# Reading a Target Surface, One Mutation at a Time

What does the binder cover? It lies over a patch where loops meet a helix: a chain end with an acidic tip, a loop rich in histidine and aromatic residues, and a helix face that mixes greasy and polar groups. The target is an EF-hand domain-containing protein from Lysinibacillus, and the chain studied may be one domain of it. Everything said here about contacts and binding is computed by a structure prediction model; no assay has measured any of it.

Target sequence: MRLTKGISGFDSDHLIEQDMRSFQSMVYHLVTSEQRAKALQFINQPHFVYMQAVIQLEDERLTILHHRLMPYIAFAKFDEDRSRFLTKDHLHKYFPMRKCLTADTLNTLLTRDKELHSLSEVEWKYISHFDSKTLGDVIFNYWD

Starting binder sequence: SIKLEKIFLIGFLRSLGKSLRKYFRGNEDIFASFQRELYEHLLRKIDRGEKLDAEESREYARELAERLGQPFTDEMAEIFLEKMREHRAIVESN

Backbone model:
Amino acid sequence: MRLTKGISGFDSDHLIEQDMRSFQSMVYHLVTSEQRAKALQFINQPHFVYMQAVIQLEDERLTILHHRLMPYIAFAKFDEDRSRFLTKDHLHKYFPMRKCLTADTLNTLLTRDKELHSLSEVEWKYISHFDSKTLGDVIFNYWD
Amino acid sequence: SIKLEKIFLIGFLRSLGKSLRKYFRGNEDIFASFQRELYEHLLRKIDRGEKLDAEESREYARELAERLGQPFTDEMAEIFLEKMREHRAIVESN
Repeated sequence: MRLTKGISGFDSDHLIEQDMRSFQSMVYHLVTSEQRAKALQFINQPHFVYMQAVIQLEDERLTILHHRLMPYIAFAKFDEDRSRFLTKDHLHKYFPMRKCLTADTLNTLLTRDKELHSLSEVEWKYISHFDSKTLGDVIFNYWD
Repeated sequence: SIKLEKIFLIGFLRSLGKSLRKYFRGNEDIFASFQRELYEHLLRKIDRGEKLDAEESREYARELAERLGQPFTDEMAEIFLEKMREHRAIVESN
């Protein structure tokens, strides 16, 4: 998977904002359509490169991430110290005209020749400083 | 440049949550509002051509302590200062 310059949210002025109201509507449709589901929280901080929807789905709490600058969706479980990406194929139907990224894709190790070629100098500095390992670490970064 | 300063601001703010969690635990809404307001305030300074000054970091820490109803401490101030310096160095490294 080839990464677009600015995907980390740094040096991203050339990218067009994704429709976050549409994302919220898709999440509400999901929780009204699935059994024992509800939206718990939407987290929309302007300095993060994604919006978060925390939902309850049956007995599982799930975080859905929508990238601000690319039509990318991820499914995750955010624990205290680490996020863990999930594959939720049966939920992809709720996100038309989006690309739902799988856990296997997001856990793919970075290589300089393929994934990182197009990134800006500052994006490289952050990846190097935080020793980022995977596509998910860059796409849905929270470098802290 | 204004571009690099905005990158610095974003990196600095992203880094505060983990370092400050022990202070805002249970008051996550207060911390989130603080970060949003600080982001908007500092972005306006950058848009006016101002360069953010790490010595102002004590003021940001004091504001957070006040919103949380906690005493302002040198430990809190040092966290803000350290993070501003770290992200400035990342953005400006050669």

How does the starting design sit there? Three of its four helices make the contacts. Helix 1 runs past the target's Phe10, His47 and Asp144, with binder Lys3 forming a salt bridge to target Asp11 and binder Arg14 reaching several loops. Helix 2 rests on Pro46 and His47. Helix 4 lies along the target helix from Val122 to Phe130. This is the first working design.

## Helix 4 and the loop around His47

Trial 1. Were the binder to carry leucine in place of Ile90, how would it fare against the target relative to the working design?

Result: likely far worse, so the working design stays. Ile90, on helix 4, touches the target's Lys125, Tyr126, His129 and Phe130. With leucine, the model finds no arrangement it trusts. The two side chains are equally greasy and equal in size, so only their shape differs, and the contacts do not explain so large a drop.

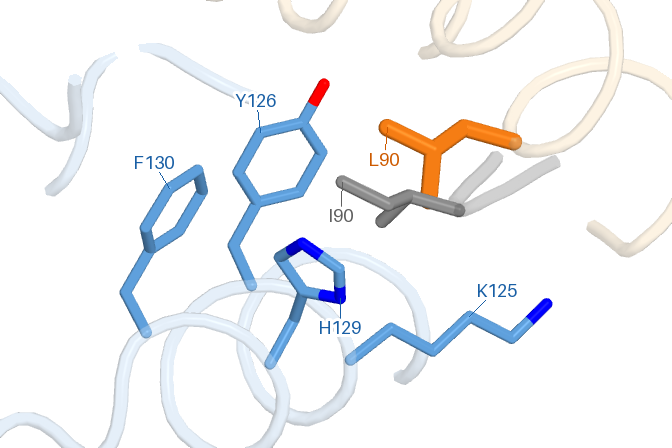
Leucine in place of binder Ile90, laid onto the earlier design's pose, with the old side chain gray, the new one orange and the target's Lys125, Tyr126, His129 and Phe130 blue. In every panel, a dashed line is a polar contact in that particular model; only those that persist from model to model count as bonds in the text.

Trial 2. Do glutamate in place of Ile10, methionine in place of Gln35, lysine in place of Arg36 and lysine in place of Glu92 weaken or strengthen binding to the target?

Result: they are predicted to weaken it greatly, and none is kept. Ile10 had rested on target Phe10 and His47, and Gln35 on His47; Arg36 only grazed the Asn44 to Pro46 stretch, and Glu92 had no lasting contact. The modelled complex is now unreliable. A charge at position 10, against Phe10, may be part of the trouble, but four mutations came together and none can be singled out.

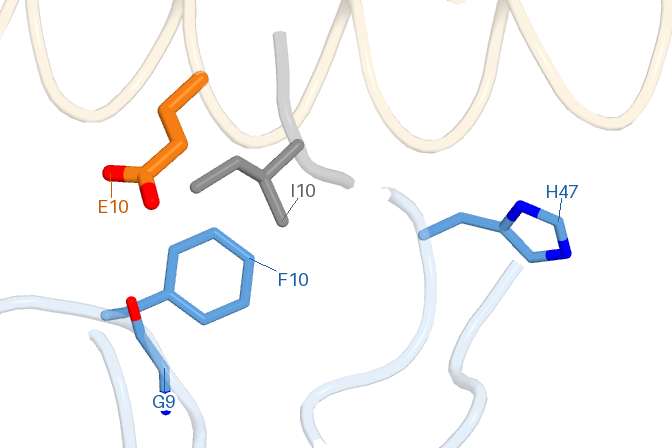
Glutamate in place of binder Ile10, near the target's Gly9, Phe10 and His47.

Trial 3. What's the verdict on arginine in place of Ala32?

Result: favourable; binding is predicted to improve, and Arg32 joins the working design. Ala32, on helix 2, had only brushed target Gln45. Arginine lies against Ile43 and Gln45, and the binder's backbone at this position now hydrogen-bonds to Gln45. The likely reason is size: a longer side chain covers target surface that alanine leaves open.

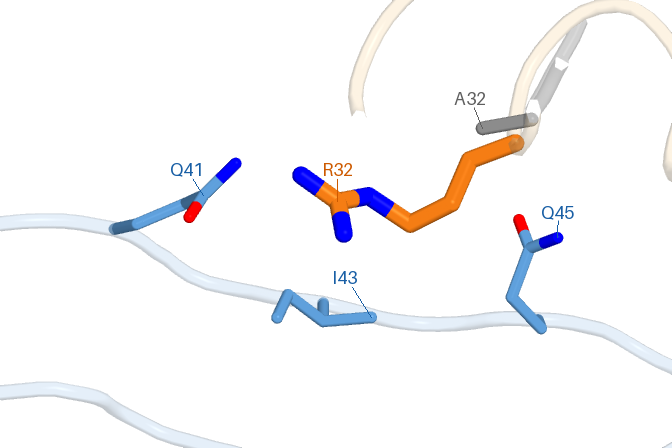
Arginine in place of binder Ala32, beside the target's Gln41, Ile43 and Gln45.

## The corner at Asp144

Trial 4. Were the binder to carry lysine in place of Ser15, how would it fare relative to the working design?

Result: likely far worse, and serine stays. Ser15, on helix 1, lightly touches target Trp143 and Asp144. With lysine, the model no longer gives a dependable complex. A positive charge near Asp144 might look attractive on paper, so charge does not account for this; the longer side chain may simply not fit.

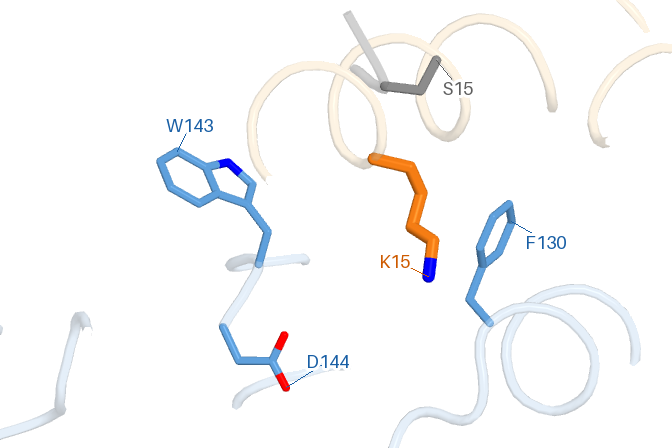
Lysine in place of binder Ser15, near the target's Phe130, Trp143 and Asp144.

Trial 5. Do glutamine in place of Lys18 and tyrosine in place of Val91 weaken or strengthen binding?

Result: binding is predicted to weaken by a wide margin, and the pair is dropped. Lys18 had lain against target Asp144; Gln18 only skims Asp144 and Phe130. Tyr91 gains contact with Val122 and Tyr126, but the backbone hydrogen bond from position 91 to Lys125 is gone, and binder Ile7 loses Val122. Glutamine carries no charge to offer Asp144, which may matter, though the trial cannot separate the two mutations.

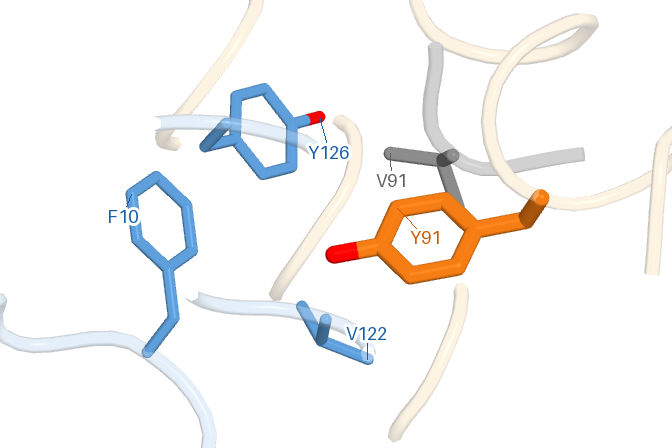
Tyrosine in place of binder Val91, near the target's Phe10, Val122 and Tyr126.

Trial 6. What's the verdict on glutamate in place of Lys18 together with isoleucine in place of Glu86?

Result: unfavourable, with much weaker binding predicted; the working design is unchanged. Lys18 had packed against Asp144, while Glu86, on helix 4, had hydrogen-bonded to target His129. No credible complex emerges with the new pair. Glutamate would bring a second negative charge towards Asp144, a plausible cause, but the loss at position 86 could contribute as well.

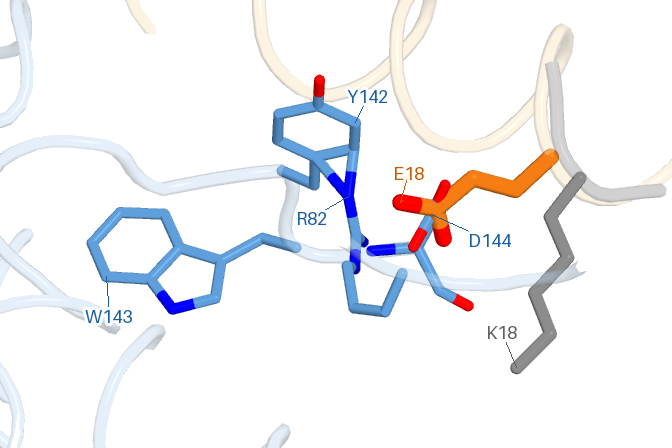
Glutamate in place of binder Lys18, laid onto the earlier design's pose, near the target's Arg82, Tyr142, Trp143 and Asp144.

Trial 7. Were the binder to carry valine in place of Lys18 and tyrosine in place of His87, how would it fare?

Result: likely far worse than the working design, which stands. Beyond Lys18 and its contact with Asp144, this touches His87 on helix 4, which hydrogen-bonds to target Tyr126 and also rests on Phe130. The model cannot place the variant with confidence. Valine, short and uncharged, has nothing to pair with Asp144, but the share owed to Tyr87 is unknown.

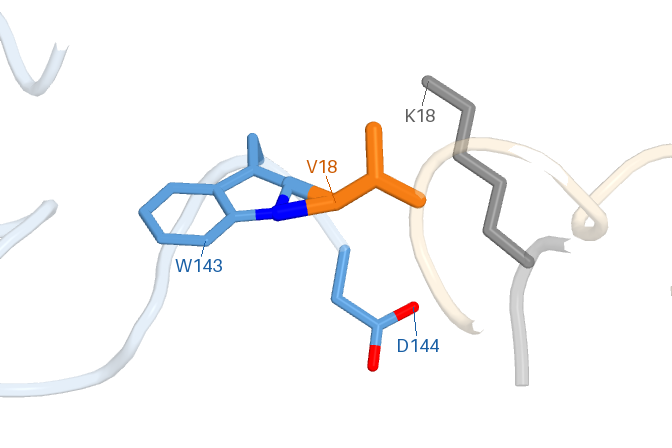
Valine in place of binder Lys18, near the target's Trp143 and Asp144.

Trial 8. Do tyrosine in place of Ile7, tryptophan in place of Ile10, glutamate in place of Lys18 and serine in place of Asn94 weaken or strengthen binding?

Result: they are expected to weaken it severely, and all four are set aside. Ile7 had covered target Phe10 and Val122, Ile10 had covered Phe10, and Asn94 had merely grazed Glu121 and Lys125. No settled complex is predicted. Larger aromatic side chains may crowd the surface around Phe10, yet the four changes cannot be told apart.

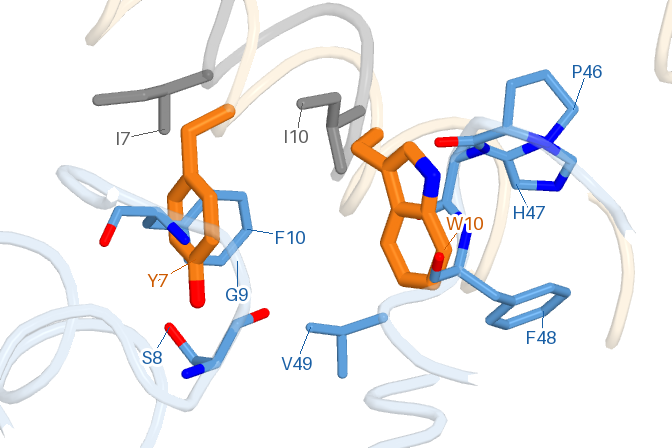
Tyrosine in place of binder Ile7 and tryptophan in place of binder Ile10, laid onto the earlier design's pose, near target residues including Phe10, Pro46 and His47.

## Gly11, Arg14 and the face of helix 2

Trial 9. What's the verdict on leucine in place of Gly11 together with glutamate in place of Arg32?

Result: unfavourable, with far weaker binding predicted; both are discarded. Gly11, on helix 1, passes close to target Phe10 and Tyr126, while Arg32 holds its place by Ile43 and Gln45. The variant yields no convincing complex. Leucine adds bulk where glycine has no side chain at all, a possible cause, but this pairing cannot say which mutation does the harm.

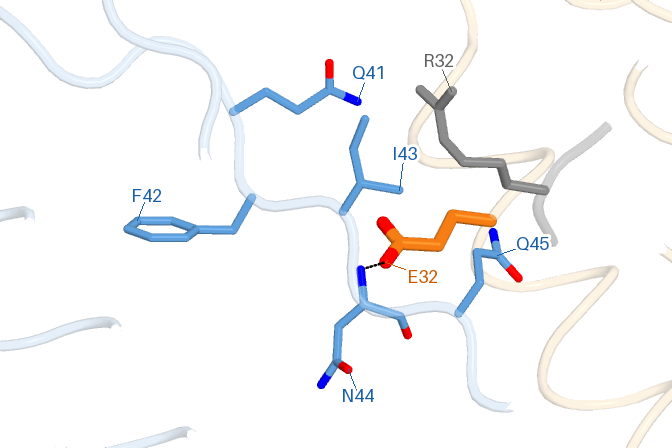
Glutamate in place of binder Arg32, near the target's Gln41, Phe42, Ile43, Asn44 and Gln45.

Trial 10. Were the binder to carry serine in place of Arg14 and tryptophan in place of Ile90, how would it fare?

Result: likely far worse, so neither is adopted. Arg14 had hydrogen-bonded to Asn141 and to the backbone of Ser8 and His47 on the target; Ser14 only grazes Asp144. Trp90 keeps His129 but leaves Lys125 and Tyr126. The whole binder shifts, and Glu86 and His87 lose their hydrogen bonds. Serine is probably too short to replace arginine's reach, though Trp90 may share the blame.

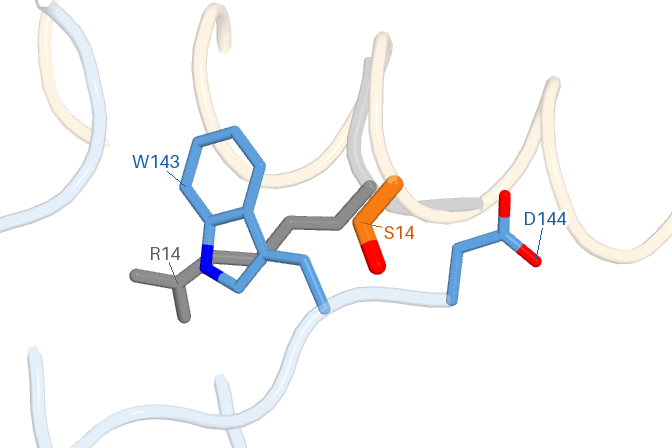
Serine in place of binder Arg14, with the old binder laid onto the new pose, near the target's Trp143 and Asp144.

Trial 11. Do glutamate in place of Gln35 and phenylalanine in place of Tyr39 weaken or strengthen binding?

Result: they are predicted to strengthen it, and both enter the working design. Glu35 still lies against target His47 and now hydrogen-bonds to it. Phe39 keeps tyrosine's contacts with Pro46 and His47. Elsewhere, Glu86 loses its hydrogen bond to His129. A negative side chain may suit His47, which can carry positive charge, but the gain belongs to the pair.

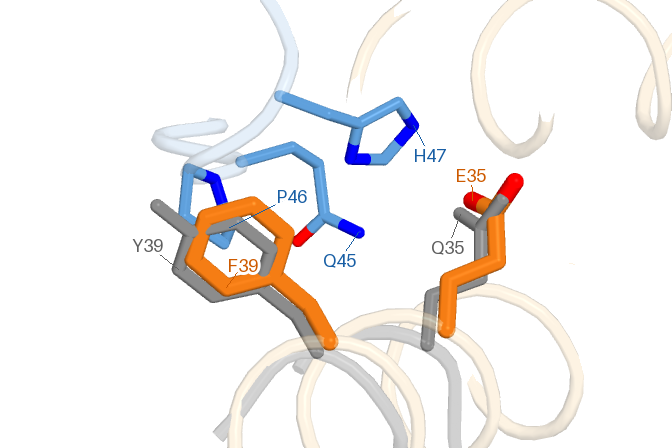
Glutamate in place of binder Gln35 and phenylalanine in place of binder Tyr39, near the target's Gln45, Pro46 and His47.

## The length of helix 1

Trial 12. What's the verdict on tyrosine in place of Lys3 together with leucine in place of Phe8?

Result: unfavourable; binding is predicted to be much weaker, and the mutations go no further. Lys3 had formed a salt bridge with target Asp11, and Phe8 had lightly touched Tyr126. The model offers no firm complex. Tyrosine cannot supply lysine's positive charge, a likely cost, although Leu8 may also contribute.

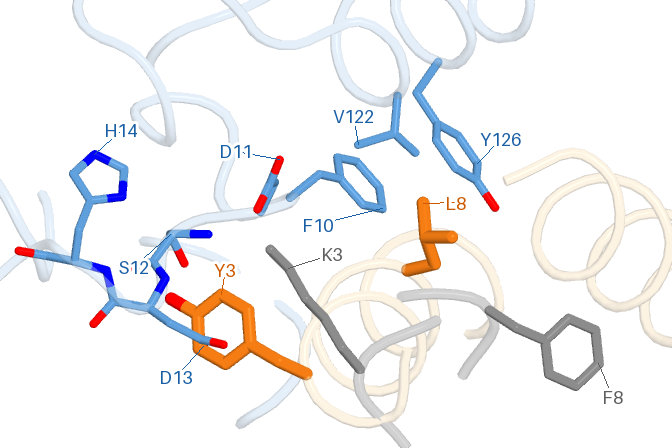
Tyrosine in place of binder Lys3 and leucine in place of binder Phe8, laid onto the earlier design's pose, near target residues including Phe10, Asp11 and Tyr126.

Trial 13. Were the binder to carry arginine in place of Lys18 and methionine in place of Arg21, how would it fare?

Result: likely on par with the working design, which is kept as it was. Lys18 had by now drifted to a light touch on target Trp143. Arg18 packs on Tyr142 and forms a salt bridge with Asp144, whereas Met21 gives up Arg21's faint contacts with Glu80 and Asp144. One favourable charge gained and another lost may roughly cancel.

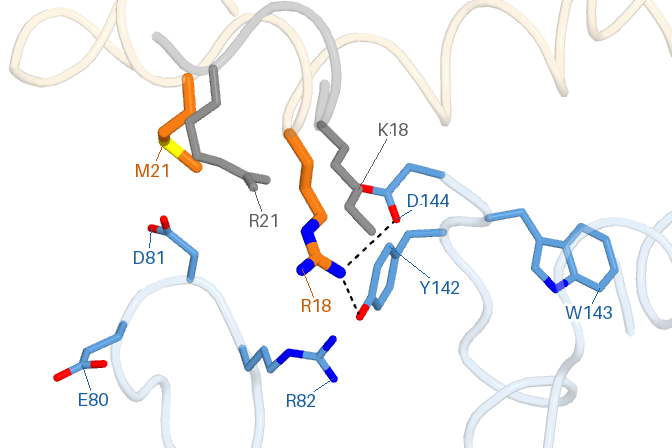
Arginine in place of binder Lys18 and methionine in place of binder Arg21, near target residues including Glu80, Tyr142 and Asp144.

Trial 14. Do leucine in place of Ile10, methionine in place of Leu13, arginine in place of Lys18 and methionine in place of Arg21 weaken or strengthen binding?

Result: binding is predicted to strengthen, and all four are carried forward. Leu10 touches target His47 as well as Phe10, Met13 stays on His47, and Arg18 hydrogen-bonds to Tyr142. Binder Arg25 loses a salt bridge to Glu80. Since the changes at 18 and 21 were neutral as a pair, the gain seems to depend on adding Leu10 and Met13, perhaps through greasy contact, but those two are not separated.

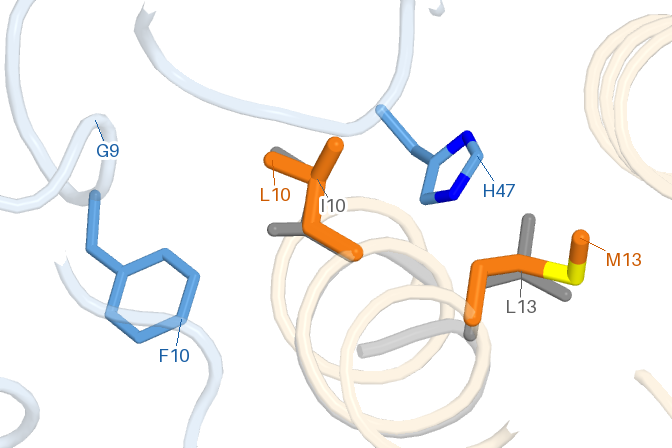
Leucine in place of binder Ile10 and methionine in place of binder Leu13, near the target's Gly9, Phe10 and His47.

## Between Gln45 and Phe10

Trial 15. What's the verdict on proline in place of Ser15 together with histidine in place of Arg36?

Result: neutral; predicted binding is about unchanged, and the working design keeps Ser15 and Arg36. Pro15 now packs on target Asp144. His36 rests on Pro46 but gives up Arg36's hydrogen bonds to Gln45 and to the backbone of Asn44. New packing may offset the lost polar contacts.

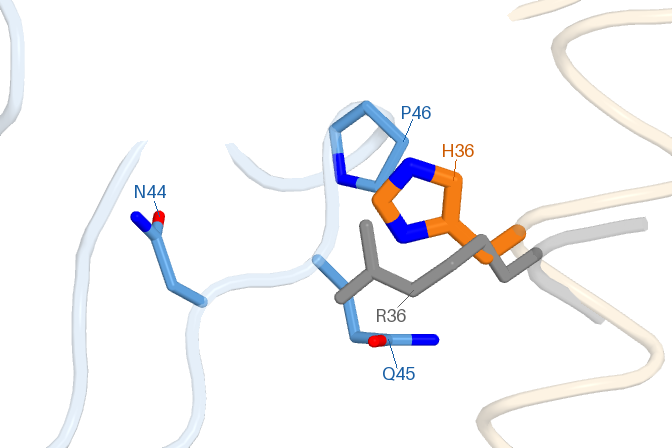
Histidine in place of binder Arg36, near the target's Asn44, Gln45 and Pro46.

Trial 16. Were the binder to carry methionine in place of Glu35, how would it fare?

Result: likely far worse, and Glu35 remains. It had hydrogen-bonded to target Gln45 and His47; Met35 has no lasting contact. Arg32 also loses Ile43 and its backbone hydrogen bond to Gln45, while Ser15 and Lys83 gain hydrogen bonds to the backbone of Asp144. Methionine's side chain lacks glutamate's charge and polarity, which probably explains much of the loss.

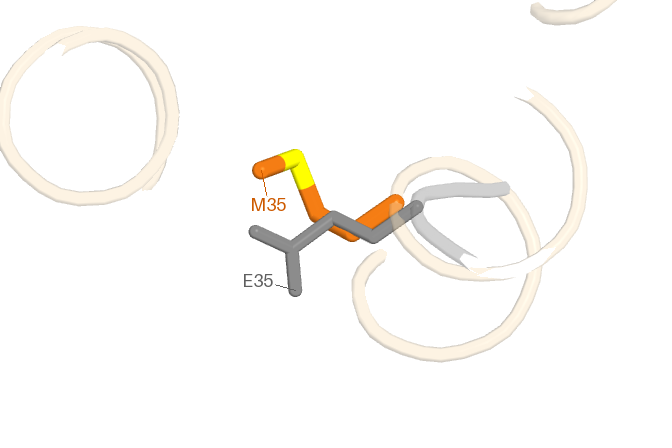
Methionine in place of binder Glu35, with the old binder laid onto the new pose and no target residue close enough to be drawn.

Trial 17. Does leucine in place of Gly11, on its own, weaken or strengthen binding?

Result: it is predicted to weaken it greatly, and glycine stays. Gly11 lies close to target Phe10, Tyr126 and Trp143, and with leucine no reliable complex is found. There is probably too little room for the added side chain.

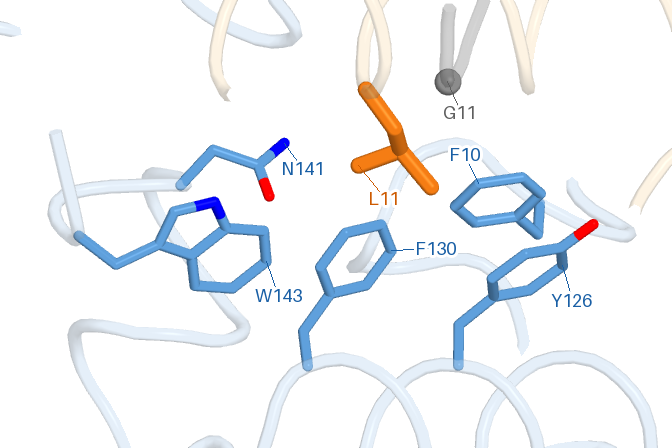
Leucine in place of binder Gly11, near the target's Phe10, Tyr126, Phe130, Asn141 and Trp143.

## The whole interface

The best design overall is the one reached in trial 14, predicted to bind far better than the start. It carries Leu10, Met13, Arg18, Met21, Arg32, Glu35 and Phe39.

Final binder sequence: SIKLEKIFLLGFMRSLGRSLMKYFRGNEDIFRSFERELFEHLLRKIDRGEKLDAEESREYARELAERLGQPFTDEMAEIFLEKMREHRAIVESN

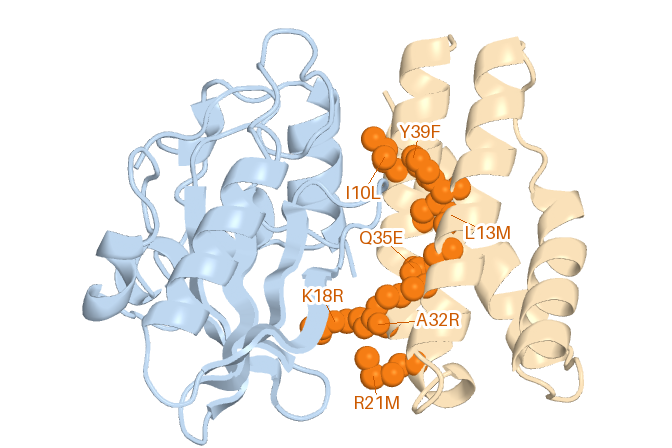
The whole final complex, with the target pale blue, the binder pale orange, and the side chains that differ from the start shown as orange spheres.

## What this target wants from a binder

What do the predictions favor? Along helix 1, they favor greasy side chains at positions 7, 10 and 13, over target Phe10, Val122 and His47. Leucine at 10 came with a gain, while glutamate and tryptophan there appeared only in failing groups. Position 11 should stay glycine, since leucine fails even alone. Position 15 does not take lysine.

Where does charge belong? Positive side chains suit position 3, facing Asp11, and position 18, facing Asp144; the uncharged or negative choices at 18 all fared badly, though always in company. Arginine at 14 ties several target loops together, and losing it coincided with a collapse.

On helix 2, arginine at 32 is favored on its own evidence; glutamate there was tried only alongside the harmful Leu11, so it remains unjudged. Position 35 wants a polar side chain that can hydrogen-bond to Gln45 and His47, and methionine is to be avoided. An aromatic ring at 39 covers Pro46 and His47.

On helix 4, keep isoleucine at 90, where even leucine is predicted to fail. Glu86 and His87 make hydrogen bonds to His129 and Tyr126 that look worth keeping, though their replacements were never tested alone.